What a DUF1801 Domain Protein Asks of a Small Binder

The target is a bacterial DUF1801 domain-containing protein.

Target sequence: MQTNPKVDEFMDELEHPLKEELQVVRRIILEANPKMTEDIKWGGPTFSYGKNMATLTVRTKKFVHLFFQEGASIKDNSGLLDGDAEHVRVARFHSMEEVEEKKDDLVAVVEEFVRMQEAE

Starting binder: QSLVELIKKAAKKGLAEALNSPEIWDKLSEKQVDKFEMVAQRVNEKYGIKDGNLSEKELAKLYAEKIGSKKEKEEILQELLDIVEQ

Predicted complex (target, then binder):
């Protein structure tokens, strides 16, 4: 797995109590599909395939906040994606244990997003 | 003390402080975090603001340059206040 140096630099400089969890979530997303790319946008690591899928937002220190800009369009049978906004959904992880517990659900969301982009 | 008072105090320094203050974000509920982030991302996208590794001073300057009118800034501030008053 190769990472984007801009994102590596952002993470190296980041002061966040859940920095290790952020990095594991980042790795899960990138490994779920090798065509997934990352960049720094909107104040955090942003993952894309064709369109932006989600941003790891870092303003809150209380949990890992994964913000799906168009998450309402992603079919999610697991309940990982939360929210009732017209477009936005979020996933939250409060510990490394929770990242591990939700890993397969996150992989499924990434794969569904990629499938949707390839079908368009 | 209250989130309303914290947001208003931060806004006297500028919209960048109201949107990015760790003190405010630490006091938000999980649902309020989601809504604040929606505002922040919408604002940054609309005005082409990339706030990654910028200092607080650099970010404040960028917000002042990119968000053109006092009315627009006040509307964004009111949206943040509405979120915490719900």
């Amino acid at each position: 797995m190769q990472t984007n140096p801009k994102v590596d630099e952002f993470m190296d400089e980041l002061e966040h109590p859940l920095k290790e969890e952020l990095q594991v979530v980042r790795r899960i997303i990138l490994e779920a599909n090798p065509k997934m790319t990352e960049d720094i946008k909107w104040g955090g690591p942003t993952f894309s395939y064709g369109k932006n899928m989600a941003t790891l937002t870092v303003r809150t220190k209380k949990f890992v906040h994964l913000f799906f800009q168009e998450g309402a369009s992603i079919k999610d049978n697991s309940g990982l994606l939360d929210g009732d906004a017209e477009h936005v959904r979020v996933a939250r992880f409060h510990s490394m244990e929770e990242v591990e517990e939700k890993k397969d659900d996150l992989v499924a969301v990434v794969e569904e997003f990629v499938r949707m982009q390839e079908a368009e | 003390q209250s989130l309303v008072e914290l947001i208003k105090k931060a806004a006297k320094k500028g919209l960048a402080e109201a949107l990015n203050s760790p003190e405010i974000w630490d006091k938000l509920s999980e649902k309020q975090v989601d809504k604040f982030e929606m505002v922040a991302q919408r604002v940054n996208e609309k005005y082409g603001i990339k706030d990654g590794n910028l200092s607080e001073k650099e970010l404040a300057k960028l917000y002042a340059e990119k968000i053109g009118s006092k009315k627009e800034k006040e509307e964004i501030l009111q949206e943040l206040l509405d979120i915490v008053e719900q």

All the structures and effects below are computed, with each predicted complex judged at its binding interface; none has been measured.

1. Take the starting design as the first reference. Asn53 sits in the binder's loop after helix 4, where it makes only slight contact with the target's Phe10 and Glu13. What does the mutation N53R do there?
Prediction: predicted binding is unchanged, and the reference stays. Arg53 forms a salt bridge with the target's Glu9, as opposite charges can. Elsewhere the binder's Trp25 loses its contact with the target's Thr60, which may offset the gain.

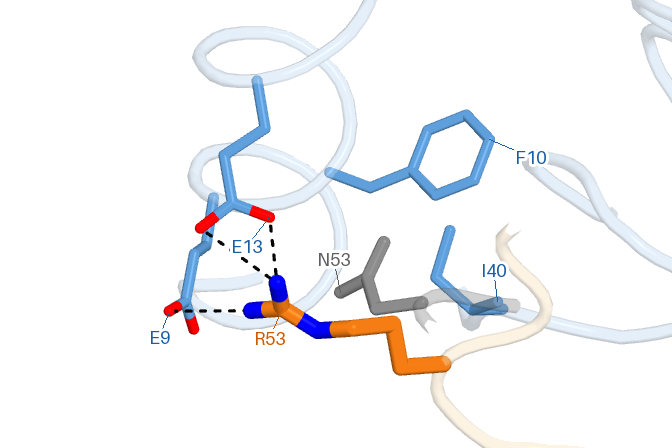
N53R, with the old side chain in gray, the new one in orange, and the target's Glu9, Phe10, Glu13 and Ile40 in blue. Only one of the repeated predictions is pictured each time, with dashes for its possible hydrogen bonds; only those that persist from model to model count as bonds in the text.

2. Now three mutations together: N20Y + W25R + N44F. In the reference, Asn20 on helix 2 hydrogen-bonds to the target's Arg59, Trp25 on helix 3 lies against Arg59 and Thr60, and Asn44 on helix 4 lightly meets Trp42 and Arg59. How does the triple mutant compare?
Prediction: it ranks worse, so the reference is kept. Tyr20 rests on Arg59 without the hydrogen bond, Arg25 hydrogen-bonds to Thr60, and Phe44 lies against Trp42. The binder's Glu37 also loses its salt bridge with Arg59. Placing a positive Arg25 near the target's Arg59 probably doesn't help, but the three effects can't be separated.

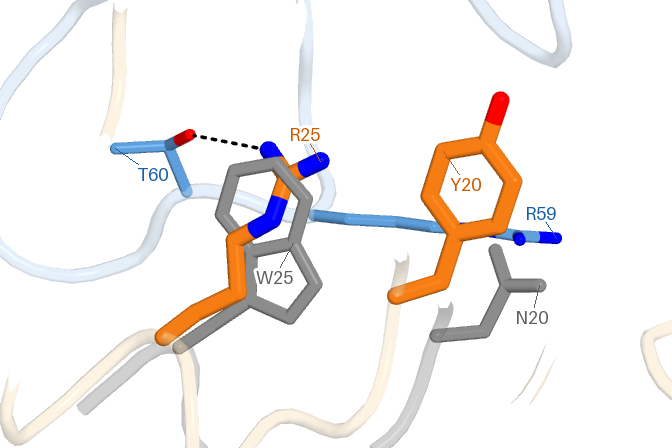
W25R and N20Y beside the target's Arg59 and Thr60.

3. Can a smaller aromatic ring do the work of a larger one? The mutation W25F tests this on helix 3, where Trp25 covers the target's Arg59 and Thr60.
Prediction: the mutant is computed to be neutral, and the reference stands. Phe25 still rests on both residues, perhaps because it remains aromatic. Around it, the binder's Asp51 loses its salt bridge with Arg59, while Leu19 gains a backbone hydrogen bond to Arg59 and Glu45 gains a hydrogen bond to Gln69.

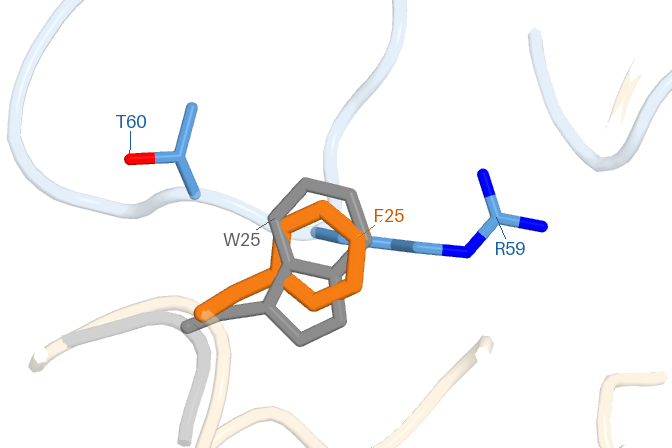
W25F beside the target's Arg59 and Thr60.

4. Consider E30Q + E37P + N44S, all on helix 4. Glu30 touches the target's Phe63 and Arg92, with a salt bridge to Arg92 and a hydrogen bond to His94. Glu37 lies against Thr57, His65 and Phe67 and pairs with Arg59. Asn44 has only slight contacts with Trp42 and Arg59. What becomes of binding?
Prediction: the mutant is predicted to bind much more weakly and is not carried forward. Gln30 keeps its contacts and hydrogen bond but not the salt bridge, Pro37 keeps only Phe67, and Ser44 rests on Trp42. The whole binder also shifts on the target. Losing two negative charges that faced arginines is a likely contributor, though the blame can't be divided among the three.

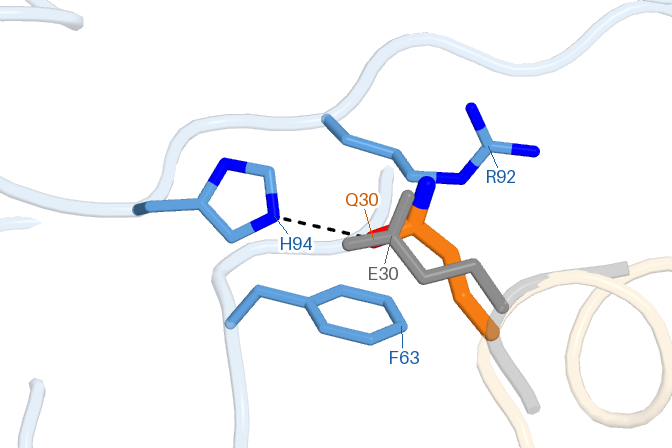
E30Q beside the target's Phe63, Arg92 and His94.

5. Leu28 lies in the loop before helix 4, where its backbone hydrogen-bonds to the target's Lys62. Does the side chain matter if the backbone does the bonding? Try L28K.
Prediction: it comes out far behind, and the reference remains. The backbone hydrogen bond to Lys62 is still there, so the listed contacts don't explain the drop. One plausible inference is that a second positive charge near the target's Lys62 is unwelcome.

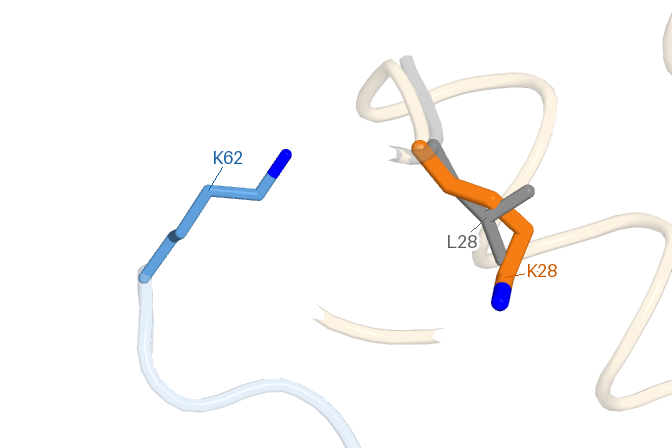
L28K beside the target's Lys62.

6. Gln41 on helix 4 lies against the target's Trp42 and Phe67, both aromatic. Would a greasier, flexible side chain serve better, as in Q41M?
Prediction: predicted binding is about the same, and the reference doesn't change. Met41 touches Thr55 and Phe67 but gives up Trp42, and the binder's Trp25 loses Thr60. Contact appears to be traded rather than added.

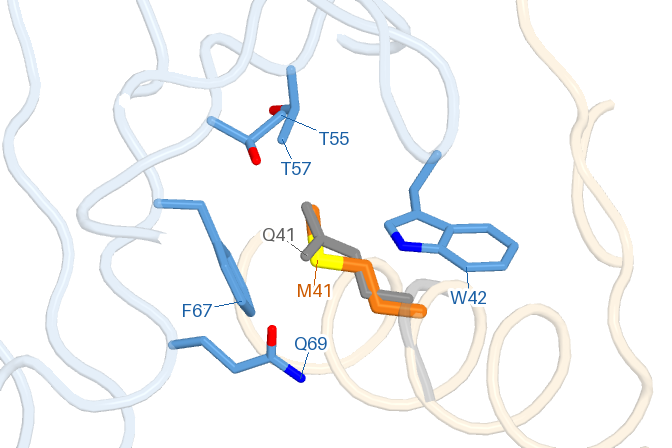
Q41M beside the target's Trp42, Thr55, Thr57, Phe67 and Gln69.

7. What if position 41 takes an aromatic ring, with two more changes alongside? The mutant is Q41F + N44E + N53R. Gln41 touches the target's Trp42 and Phe67, Asn44 lightly meets Trp42 and Arg59, and Asn53 does little at Phe10 and Glu13.
Prediction: the mutant ranks better and becomes the new reference. Phe41 now reaches Trp42, Thr55, Thr57, Phe67 and Gln69, and Glu44 forms a salt bridge with Arg59. Arg53 only grazes Ile40. The binder's Lys50 gains a backbone hydrogen bond with Trp42, while Asp51 loses its pairing with Arg59. A large aromatic side chain plausibly suits this partly aromatic patch. N53R alone changed nothing earlier, but Q41F and N44E remain unseparated.

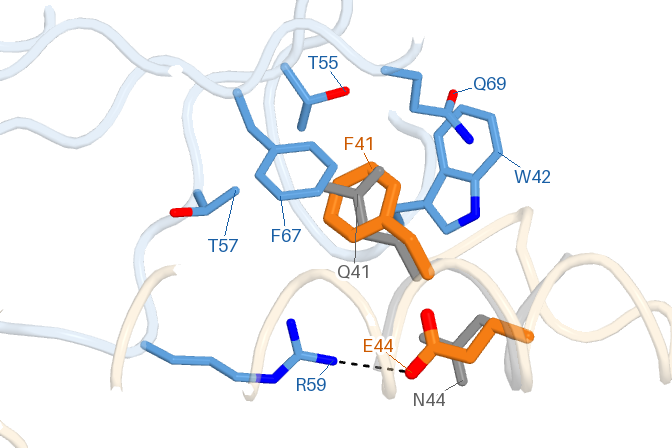
Q41F and N44E beside the target's Trp42, Thr55, Thr57, Arg59, Phe67 and Gln69.

8. In the new reference, Arg53 has only a marginal contact with the target's Ile40. Does swapping its charge for a hydrophobic side chain, R53L, make a difference?
Prediction: the mutant ranks level with the reference, which is retained. Leu53 settles against the target's Phe10, a reasonable hydrophobic pairing. That contact seems to be worth little here.

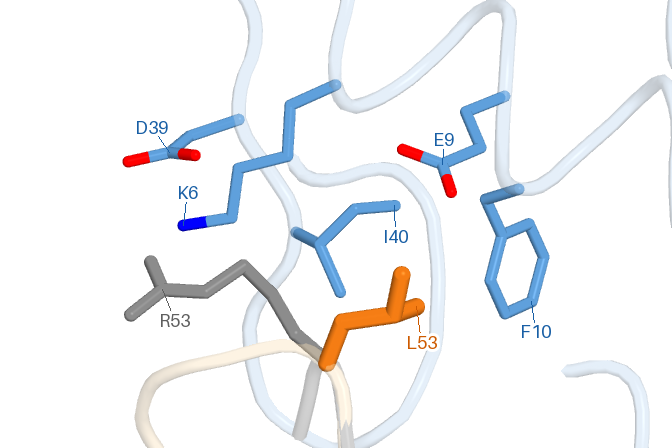
R53L beside the target's Lys6, Glu9, Phe10, Asp39 and Ile40.

9. Lys50, in the loop after helix 4, shares a backbone-to-backbone hydrogen bond with the target's Trp42 and also touches that residue. What happens when proline takes its place, K50P?
Prediction: predicted binding is unchanged, so the reference holds. Pro50 has no lasting contact with the target. Its neighbor Asp51 now touches Ile40 and Lys41 and hydrogen-bonds to the backbone of Trp42, which may make up for the loss.

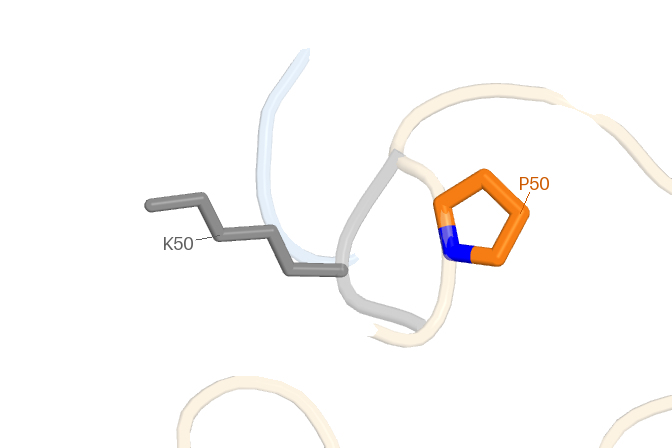
K50P, with the old binder laid onto the new pose and no target residue close enough to draw.

10. Asp34 on helix 4 hydrogen-bonds to the target's His65, forms a salt bridge with Arg92 and lies against Val90. Could a large hydrophobic ring do more? The mutation is D34F.
Prediction: it is computed to be unfavorable, and the reference is kept. Phe34 touches more of the target: Phe67, Gly83, Ala85, Val88, Arg89 and Val90. Yet it can't replace the salt bridge or the hydrogen bond, and the added contact probably doesn't repay that loss.

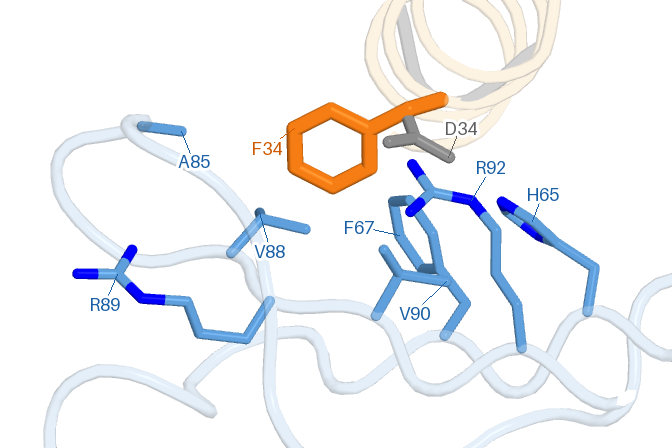
D34F beside the target's His65, Phe67, Ala85, Val88, Arg89, Val90 and Arg92.

11. How much do length and sign of charge matter? The mutant is E30D + E44K + K50H. Glu30 holds the target's Phe63, Arg92 and His94, Glu44 pairs with Arg59, and Lys50 meets Trp42 through both a contact and a backbone hydrogen bond.
Prediction: predicted binding is greatly reduced, and the mutant is dropped. Asp30 keeps only Phe63. Lys44 rests on Trp42 and hydrogen-bonds to its backbone, but now sits near the like-charged Arg59. His50 touches Trp42 without the backbone hydrogen bond. Asp30 is shorter than glutamate, which may explain its lost partners, though no single mutation can be held responsible.

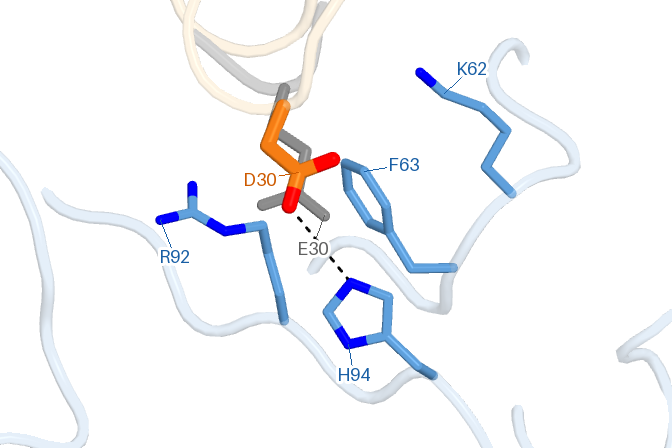
E30D beside the target's Lys62, Phe63, Arg92 and His94.

12. Next comes E37K + E44D + Y63F. Glu37 hydrogen-bonds to the target's Thr57, touches His65 and Phe67, and pairs with Arg59, as does Glu44. The binder's Tyr63, on helix 5, has no lasting contact with the target. Which way does the balance tip?
Prediction: the mutant is predicted to bind more weakly, and the reference stays. Lys37 keeps its neighbors and hydrogen-bonds to the backbone of Trp42, but its positive charge now faces Arg59, a likely handicap. Asp44 turns to Trp42 and loses Arg59. The binder's Phe63 still touches nothing steadily, while Phe41 gives up Thr55 and Thr57. The shares of the three mutations are unknown.

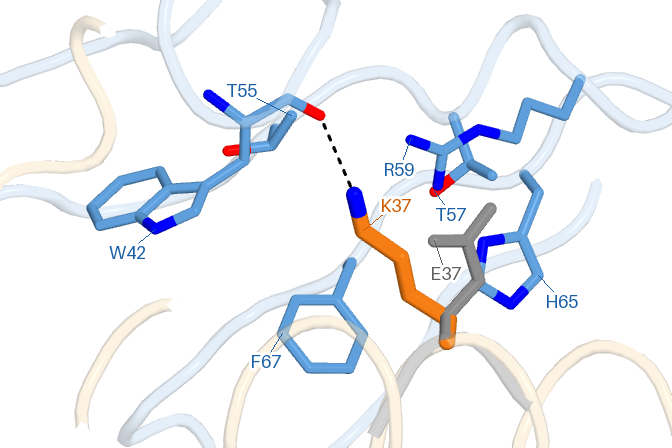
E37K beside the target's Trp42, Thr55, Thr57, Arg59, His65 and Phe67.

13. What if two charged residues become neutral while a hydrophobic one grows? In K31Q + V33L + E37S, Lys31 starts with a salt bridge to the target's Asp82, Val33 with contacts to Thr60, Phe63 and His65, and Glu37 with Thr57, His65, Phe67 and Arg59.
Prediction: it falls far behind, leaving the reference in place. Gln31 has no steady contact, Leu33 keeps all three of Val33's, and Ser37 keeps only Phe67. The loss of charge pairing at positions 31 and 37 is the likelier cause, but the mutations weren't tried apart.

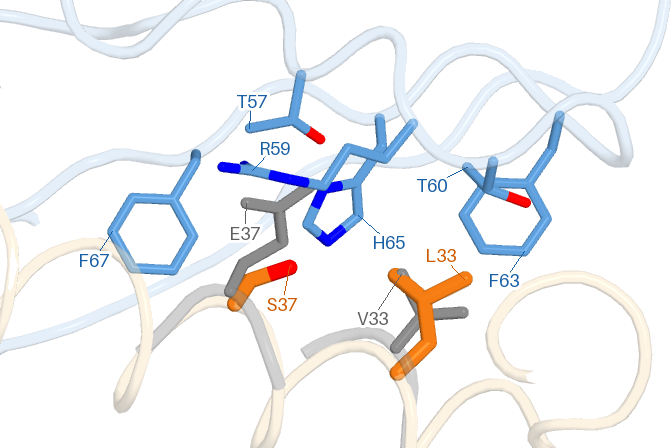
V33L and E37S beside the target's Thr57, Arg59, Thr60, Phe63, His65 and Phe67.

14. Can position 41 accept a more polar ring? The mutant is E37D + F41H + E44F. Glu37 holds the target's Thr57, His65, Phe67 and Arg59, Phe41 covers Trp42, Thr55, Thr57, Phe67 and Gln69, and Glu44 pairs with Arg59.
Prediction: the mutant ranks much worse, and the reference survives. Asp37 keeps its contacts and adds a hydrogen bond to His65. His41 loses Thr57 and Gln69, though its backbone hydrogen-bonds to Trp42. Phe44 lies on Trp42 and gives up Arg59. Histidine's greater polarity may suit this patch less well, but again the changes came together.

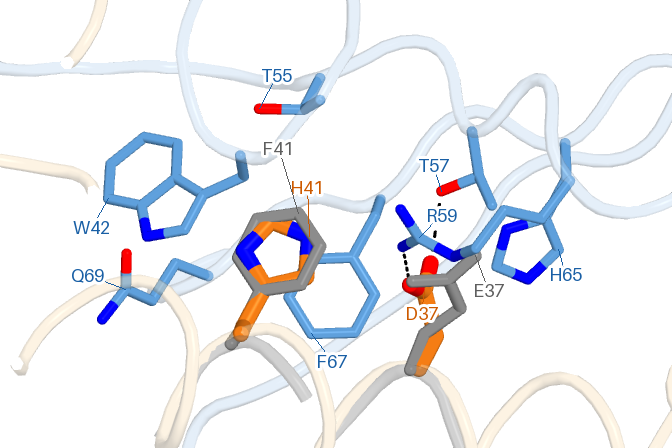
E37D and F41H beside the target's Trp42, Thr55, Thr57, Arg59, His65, Phe67 and Gln69.

15. Ala40 on helix 4 is small and has only a slight contact with the target's Arg59. What does a long, positive side chain do so near another arginine? The single mutation is A40R.
Prediction: the mutant comes out ahead and becomes the new reference. Arg40 lies against Arg59 despite the like charge and hydrogen-bonds to the backbone of Trp42. The binder's Arg53 now touches Glu13 and Glu45 touches Trp42, while Glu37 and Glu44 lose their salt bridges with Arg59. The longer side chain's added contacts apparently outweigh these costs.

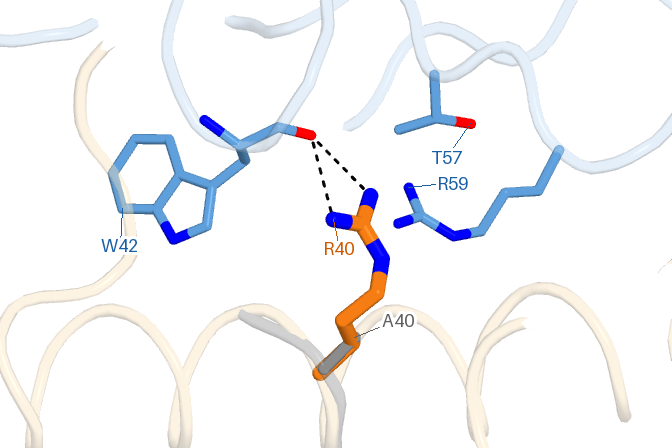
A40R beside the target's Trp42, Thr57 and Arg59.

16. Does an earlier answer hold in a changed setting? W25F returns, with Trp25 now resting on the target's Arg59 alone.
Prediction: predicted binding is again unchanged, and the reference stays. Phe25 touches Arg59 and Thr60, while the binder's Glu37 loses its hydrogen bond to Thr57. As before, either aromatic ring seems to serve.

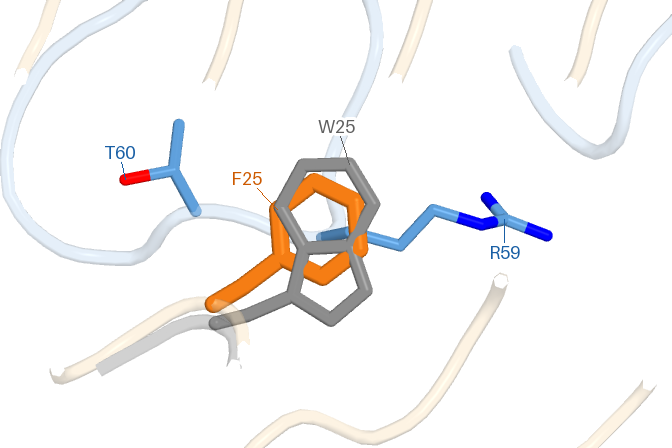
W25F in the later design, beside the target's Arg59 and Thr60.

17. Lys50 again touches the target's Trp42 and shares a backbone hydrogen bond with it. Does an aromatic side chain, K50F, add anything?
Prediction: it is computed to be neutral, so the reference is kept. Phe50 keeps the backbone hydrogen bond and lies against both Lys41 and Trp42. The binder's Asp51, however, now sits near the target's like-charged Asp39, which may cancel some of the benefit.

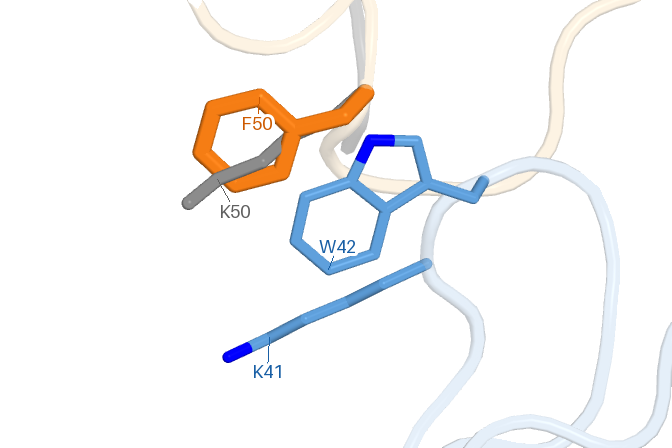
K50F beside the target's Lys41 and Trp42.

18. Finally, L28Y + D34A + E44Q. Leu28 has a slight contact with the target's Lys62. Asp34 bonds to His65 and Arg92 and touches Val90. Glu44 only brushes Trp42 and Arg59. What does this mutant do?
Prediction: it is predicted to bind much more weakly, and the reference stands. Tyr28 does no more than Leu28 did, Ala34 keeps only faint contacts, and Gln44 rests on Trp42. The binder's Lys31 also loses its salt bridge with Asp82. Removing the charge at position 34 is a plausible cause, but the other two mutations may contribute.

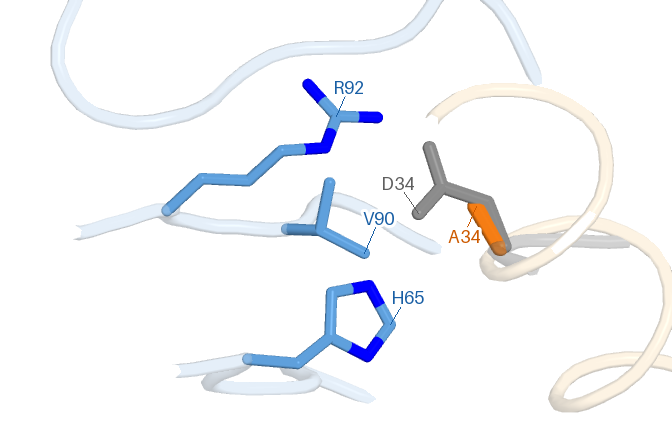
D34A beside the target's His65, Val90 and Arg92.

The best design overall is therefore the one that carries Q41F + N44E + N53R + A40R, and it ranks far better than the start in the prediction.

Final binder: QSLVELIKKAAKKGLAEALNSPEIWDKLSEKQVDKFEMVRFRVEEKYGIKDGRLSEKELAKLYAEKIGSKKEKEEILQELLDIVEQ

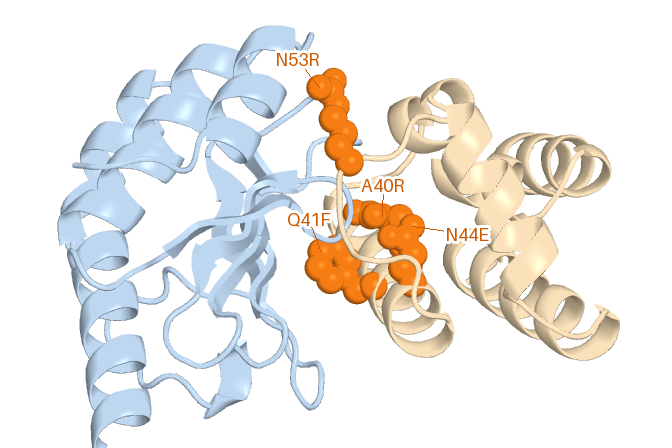
The whole final complex, with the target in pale blue, the binder in pale orange, and the side chains that differ from the start as orange spheres.

What, then, does this target want from a binder? The predictions favor a helix 4 that carries most of the interface with charges matched to the target's own. Position 34 has the clearest case for an acid, facing His65 and Arg92: phenylalanine alone ranks worse there, and alanine appears in a much weaker mutant. Glutamate at 30, facing Arg92 and His94, and at 37, near Thr57, His65 and Phe67, also looks worth keeping, as does Lys31 opposite Asp82. Their replacements were tried only in company, so that advice is less certain.

Between the charges, the modelled interface uses hydrophobic side chains: Val33 near Phe63, and Met38 near Phe67, Ala85 and Val88. At 41, phenylalanine is favored as part of a successful combination, methionine alone is neutral, and histidine appears in a poor one. At 40, a long arginine that reaches Trp42 is the one gain tied to a single mutation. Position 25 accepts tryptophan or phenylalanine equally.

Positions 50 and 53 look tolerant, since every single mutation there is neutral. Position 44 stays unresolved, because it never changed alone. The predictions advise against lysine at 28, near the target's Lys62, and against giving up helix 4's acids for extra hydrophobic contact. Whether any of these designs truly binds is still an open question.